Substitutions in a nanobody against a Vibrio mimicus DUF2927 protein

The starting design is a 126-residue nanobody that sits against the DUF2927 domain-containing protein of Vibrio mimicus, using part of its framework along with its CDR2 and CDR3 loops. All structures and binding outcomes here are computed predictions, with no measurements behind them.

Target sequence: MLISPIIFAQENWRNPTFIERAFLAVALHNEYSSGEKPLSKWQEPIRIYFEHQVPDQVLHEQLARDHIQHLTQITGHPIQVVSNRVQANVIWVFTQQSKWAQALEEVAGKSAIQPMHGAICQANYTTNATSEIIAASVVIPVDQARGHGKLLACIVEEITQIMGLPNDSELAYPSIFNDNTPEDLLSPLDVILLRLLYEPELAIGMNKTQVQPIIRAKLKQYQQQGVLEKAVGVARSSPLYEWLR

Starting design: EVQLLESGGGEVQPGGSLRLSCAASGFTLSDYTMSWYRQAPGKQREWVSTILTDGSTYYAESVKGRFTISRDNAKNTLYLQMSSLRAEDTAVYYCAAYDLERLWEIRGGIPVFTYWGQGTLVTVKP

Computed backbone of the complex, before any changes:
Amino acid sequence: MLISPIIFAQENWRNPTFIERAFLAVALHNEYSSGEKPLSKWQEPIRIYFEHQVPDQVLHEQLARDHIQHLTQITGHPIQVVSNRVQANVIWVFTQQSKWAQALEEVAGKSAIQPMHGAICQANYTTNATSEIIAASVVIPVDQARGHGKLLACIVEEITQIMGLPNDSELAYPSIFNDNTPEDLLSPLDVILLRLLYEPELAIGMNKTQVQPIIRAKLKQYQQQGVLEKAVGVARSSPLYEWLR
Amino acid sequence: EVQLLESGGGEVQPGGSLRLSCAASGFTLSDYTMSWYRQAPGKQREWVSTILTDGSTYYAESVKGRFTISRDNAKNTLYLQMSSLRAEDTAVYYCAAYDLERLWEIRGGIPVFTYWGQGTLVTVKP
């Protein structure tokens, strides 16, 4: 009798070995690269400026604020909304499909335009020479995202990626980062990945060999502390569940 | 040519004070986001403090209340006033410049600049 992949994957997300593999895939890029990408995350408070090029600004800001509040609760990392663009290290643009190439070029450069083909929304971030994330952009073409039923998914996934989880992978399941069946809202696995990323012991610039023993130790602590059991409730505490339709 | 030159490091007793300077040449310091970083032996380089172009300041929790970032635009110089120094503050201190405003205004490929100084050693004696 064959075990269904769906049943196996759902129970696997509580397995520390599965979580470790998902973290390495999502945070540190493809395992096949000999030039592994180092761990990247923020050290400065994230300071977001919203740029609105389309109607419904109040709704769009509320959805974004609800999600970044949840991210701060999970990670402990400060995320602020600023009203002065010069104070921002993140520009979050709500635009329309007909203008989103221009918006991407303005906040992420011309190289961002090629990957936009086949994407519904996009985020980009910049690191300094020590792999610290120092700036980011999120560009959501609202009409396109709504047309695919993905406005919430864009808001959730793009800003979460710029926290330092840039990759999609089949190894992450259930997850907003899954290649084949992505969740629209943070899964319990995503909550665990975010908590791990912002543990002080996971230093910016670490490679896979440095990260693995730390992840293993933290996951043992999480098991003892009931963190894995609580992750479902933490994911479900997102204010965004009130906006689902 | 763009240069950042740190100075003011040295040995100090616990509880003492030092002021670090970062002299900028080849650009106007007030047009950039300016930061201090430090790297202790055996550790990764860590962010210490930032001053934005509008004068807003930010500090790492480990130094808040003890360190003050400032700049003198007439001298084109960034400062870090350090007080109540502890053994864990021992590190090489670096200044950095980031053009975050140009990142948001890039049209036609204007480059985003990131520059680093060479560092100045601060040793807090045991």

Numbering runs sequentially along each chain, without an antibody scheme. In the binder's framework, Y37 hydrogen-bonds to target E132, R45 rests on target T130, and W47 lies across target Q43, E44 and P45. In CDR2, T50 hydrogen-bonds to target E44, D54 and S56 do so to target Q87, and L52 and Y58 lean on target R47. CDR3 reaches target N89 and its surroundings through L100 and W104. Each variant is compared with the parent sequence, meaning the best design so far.

Would W104G be a step backward for this binder? Yes, predicted binding worsens sharply. Binder W104 lies against target R85, N89, I91, A135 and A136 and makes a backbone hydrogen bond to R85. With glycine, no reliable pose emerges, probably because the large ring covering this partly hydrophobic patch is gone.

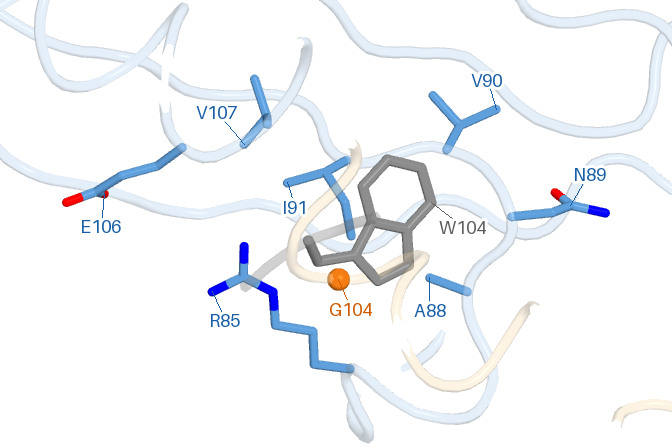
W104G near target R85, N89 and I91, with the old side chain in gray, the new residue in orange and target residues in blue. These views use one predicted model apiece and draw its polar contacts as dashes; the text goes by what most predictions agree on, which may be fewer bonds.

What does R107G do to the strength of the complex? It is predicted to strengthen it. The arginine has no lasting target contact, while the glycine brushes target E105, E106, A108 and G109. Binder V112 gains contact with target T126, although binder T50 stops packing against target E44. A smaller, more flexible residue may let CDR3 settle closer. This variant becomes the parent sequence.

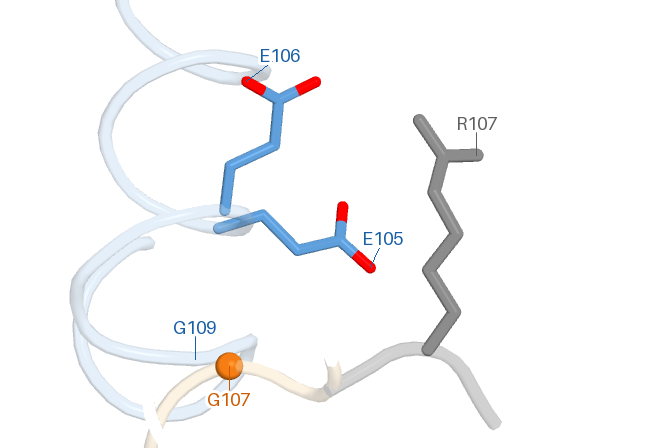
R107G near target E105, E106 and G109, with the old binder overlaid on the new pose.

How does Y98R affect the interaction with the target? It greatly loosens the modelled interaction. Binder Y98, in CDR3, rests on target I134, and the arginine variant cannot be placed with confidence. A flexible, charged side chain is plausibly a poor partner for isoleucine.

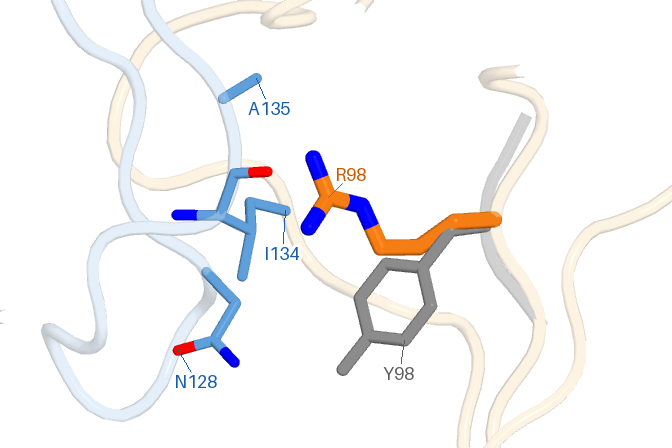
Y98R overlaid on the parent's pose, beside target N128, I134 and A135.

Would Y98M set the binder back? Yes, computed binding is much worse. Methionine could in principle replace the tyrosine's hydrophobic contact with target I134, yet no dependable pose results. This suggests that the ring's shape or its hydroxyl also matters.

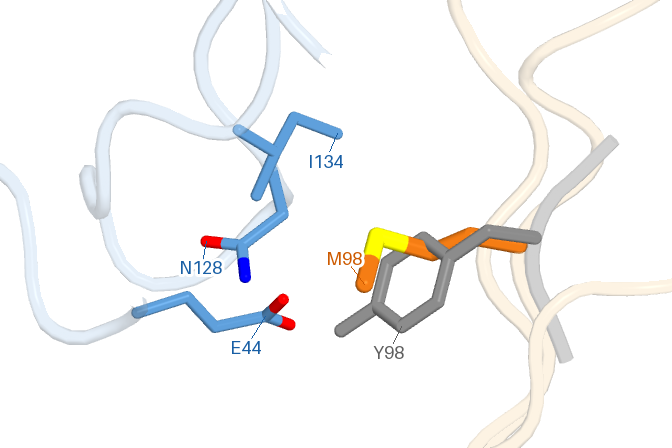
Y98M with target E44, N128 and I134.

What does Y58F do to the strength of the complex? Nothing notable, by prediction. Both rings lie against target R47, so the hydroxyl at this CDR2 position appears dispensable. The parent sequence keeps its tyrosine.

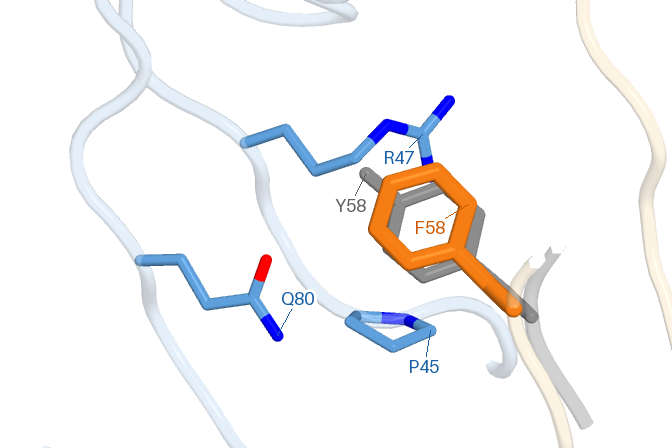
Y58F with target P45, R47 and Q80.

What happens to the interaction with L103A? It is predicted to loosen greatly. Binder L103, in CDR3, only grazes target E106 and A135, yet the alanine variant has no convincing placement. Such light contacts do not explain the loss; the leucine may help shape its loop.

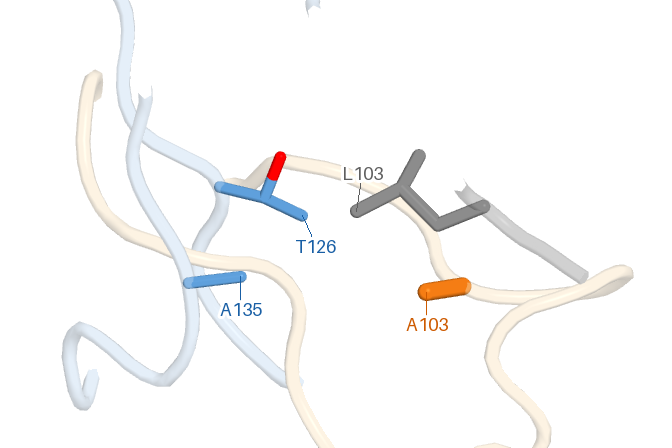
L103A overlaid on the parent's pose, beside target T126 and A135.

Would G109Y be a step backward for this binder? Yes, expected binding falls steeply. The binder's G109 skims target A108 and G109, and with tyrosine the pose becomes uncertain. This part of CDR3 may lack room for a ring, or need a backbone bend that glycine makes easily.

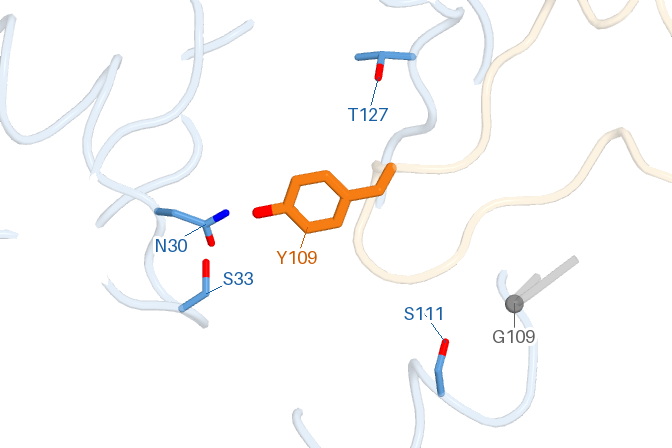
G109Y overlaid on the parent's pose, beside target N30, S33, S111 and T127.

What does G107K do to the strength of the complex? It weakens the modelled complex severely. The glycine's light contacts around target E105 and E106 give way to an unsettled pose. Those glutamates might seem to invite a positive charge, but lysine and arginine both trail glycine, suggesting that space or flexibility counts for more.

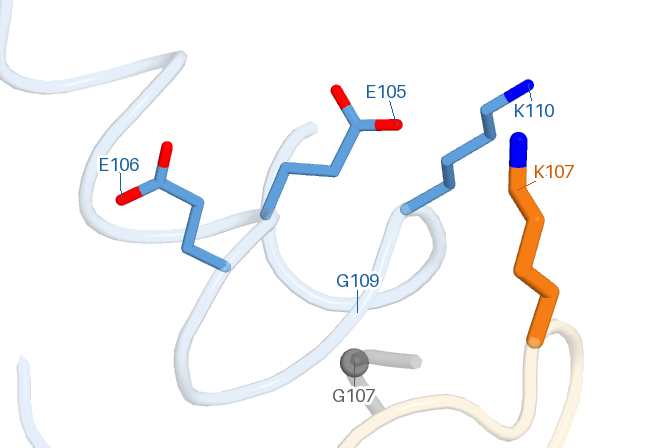
G107K overlaid on the parent's pose, beside target E105, E106, G109 and K110.

How does M34S affect the interaction with the target? It loosens the predicted interaction drastically. Binder M34, in CDR1, has no persistent target contact, so contacts cannot explain why the serine variant lacks a reliable pose. This residue usually points into a nanobody's core, where a small polar replacement could disturb the fold.

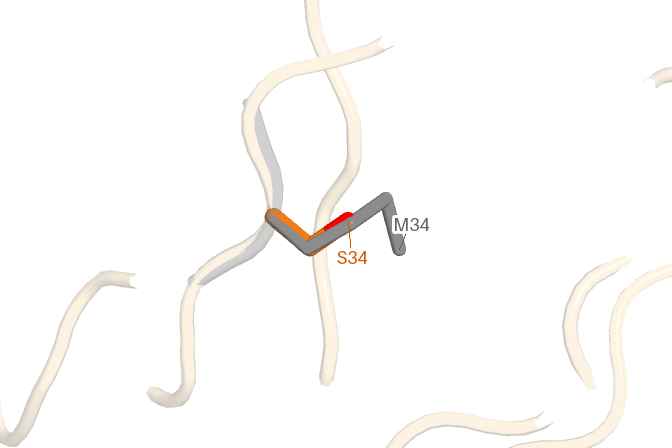
M34S overlaid on the parent's pose, with no target residue close enough to draw.

Would D54H set the binder back? Yes, predicted binding is far worse. Binder D54 hydrogen-bonds to Q87 on a target helix, and the histidine variant finds no clear placement. The bulkier ring may be unable to reproduce the carboxylate's bond.

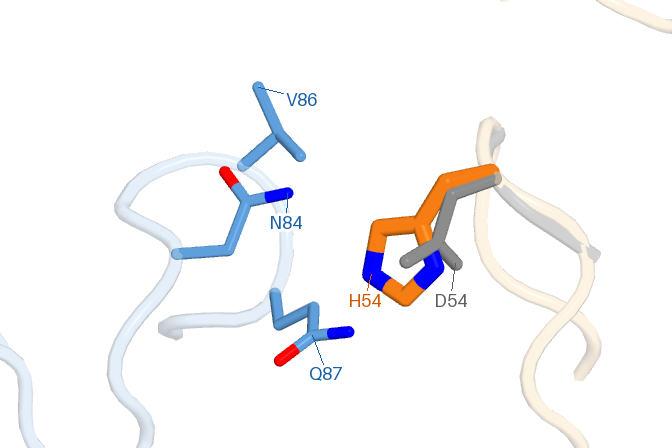
D54H overlaid on the parent's pose, beside target N84, V86 and Q87.

What does G108Y do to the strength of the complex? It is expected to weaken it greatly. Binder G108 shares a backbone-to-backbone hydrogen bond with target A108, while tyrosine leaves the pose in doubt. A large side chain could obstruct so close an approach or alter the loop's bend.

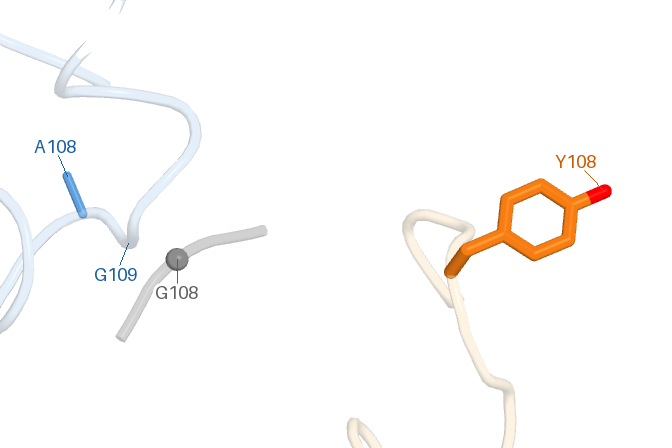
G108Y overlaid on the parent's pose, beside target A108 and G109.

What happens to the interaction with Y58N? The computed interaction becomes much looser. Binder Y58 leans on target R47, whereas the asparagine variant has no trustworthy pose. Since phenylalanine is tolerated, the likely requirement is an aromatic face, a good partner for arginine's flat, charged end.

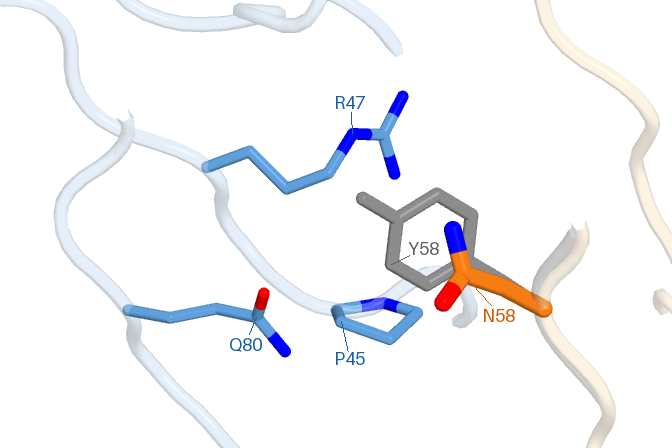
Y58N overlaid on the parent's pose, beside target P45, R47 and Q80.

Would D54L be a step backward for this binder? Yes, a large one in predicted binding. Leucine's side chain cannot make the aspartate's hydrogen bond to target Q87, and the variant cannot be positioned reliably. Together with histidine, it suggests a preference for a compact, negatively charged acceptor.

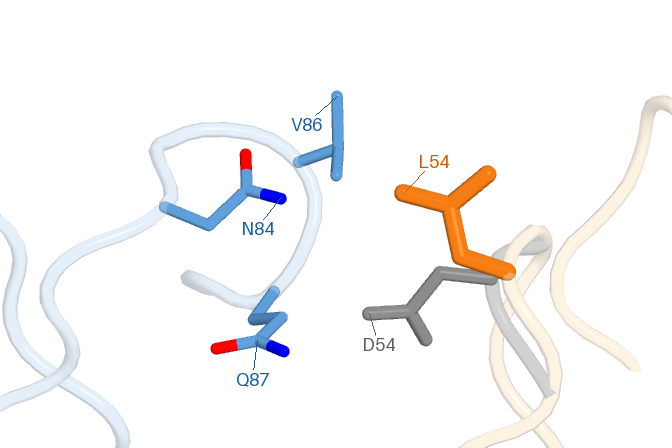
D54L overlaid on the parent's pose, beside target N84, V86 and Q87.

What does Y98L do to the strength of the complex? It weakens the predicted complex sharply. Tyrosine rests on target I134, but leucine yields no settled pose. Arginine, methionine and leucine all lack the ring and the hydroxyl, so either feature could be what this position needs.

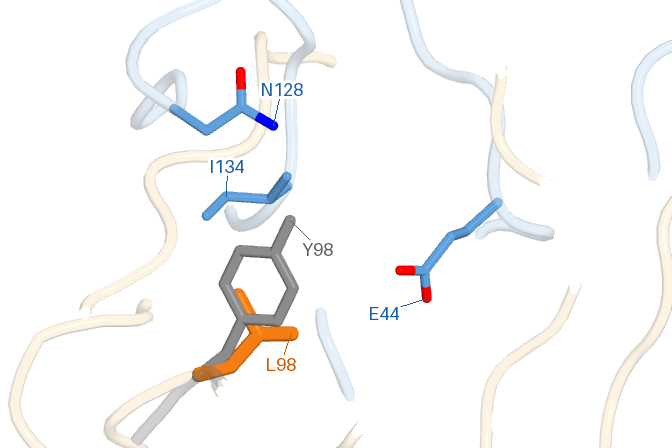
Y98L overlaid on the parent's pose, beside target E44, N128 and I134.

How does I106R affect the interaction with the target? It tightens the modelled interaction. Neither residue at this CDR3 position keeps steady contact with the target. Elsewhere, binder T50 and L52 gain packing against target E44 and R47 respectively, while binder E101 loses contact with target V86. The benefit seems indirect, and its cause is unclear. I106R joins R107G in the parent sequence.

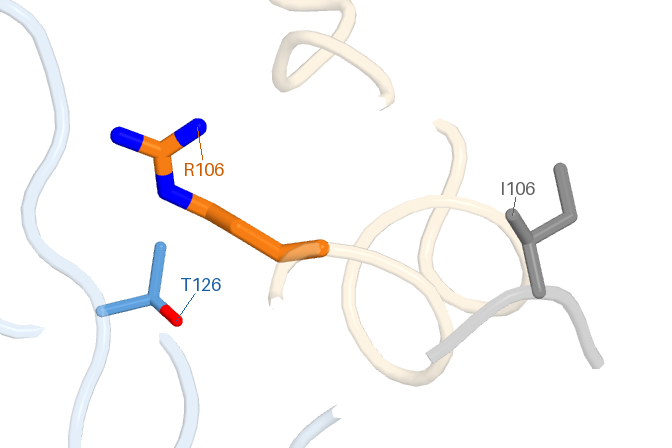
I106R near target T126, with the old binder overlaid on the new pose.

Would T114E be a step backward for this binder? No, it is predicted to be a step forward. Binder T114, in CDR3, only brushes target N128 and I134. Glutamate lies against target N128 and A129 and hydrogen-bonds to the A129 backbone, while binder Y98 gains contact with target N128. The longer side chain probably brings an acceptor within reach of this target loop. The substitution is kept.

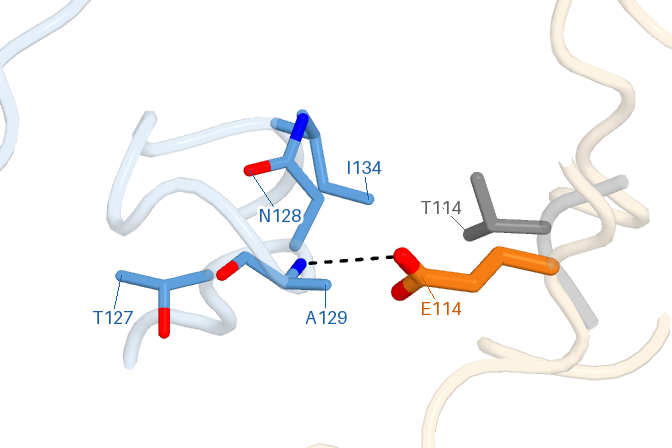
T114E with target T127, N128, A129 and I134.

The best design overall carries I106R, R107G and T114E. It is predicted to bind far better than the starting design, with a confidently modelled interface.

Final design: EVQLLESGGGEVQPGGSLRLSCAASGFTLSDYTMSWYRQAPGKQREWVSTILTDGSTYYAESVKGRFTISRDNAKNTLYLQMSSLRAEDTAVYYCAAYDLERLWERGGGIPVFEYWGQGTLVTVKP

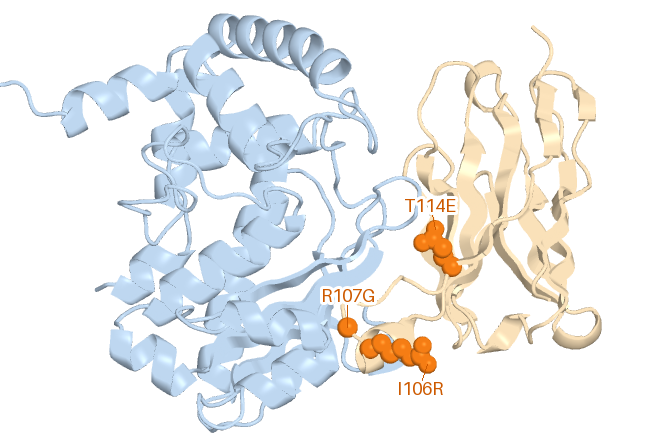
The whole final complex, with the target in pale blue, the binder in pale orange and the side chains that differ from the start as orange spheres.

The predictions favor a binder that keeps its framework contacts, with Y37 at target E132, W47 across target Q43 to P45, and R45 and W116 at target T130. They favor aromatic residues in the binder's loops: W104 over target N89, I91 and A135, Y98 against target N128 and I134, and tyrosine or phenylalanine at 58 against target R47. Acidic side chains suit binder positions 54 and 114, which hydrogen-bond to target Q87 and the A129 backbone respectively. Glycine is preferred at binder positions 107 to 109, where the backbone approaches target A108, and arginine is preferred to isoleucine at binder position 106. The predictions argue against adding bulk to that glycine stretch, removing the aromatic rings, replacing binder D54 with histidine or leucine, or shrinking binder M34 and L103, however little those two touch the target.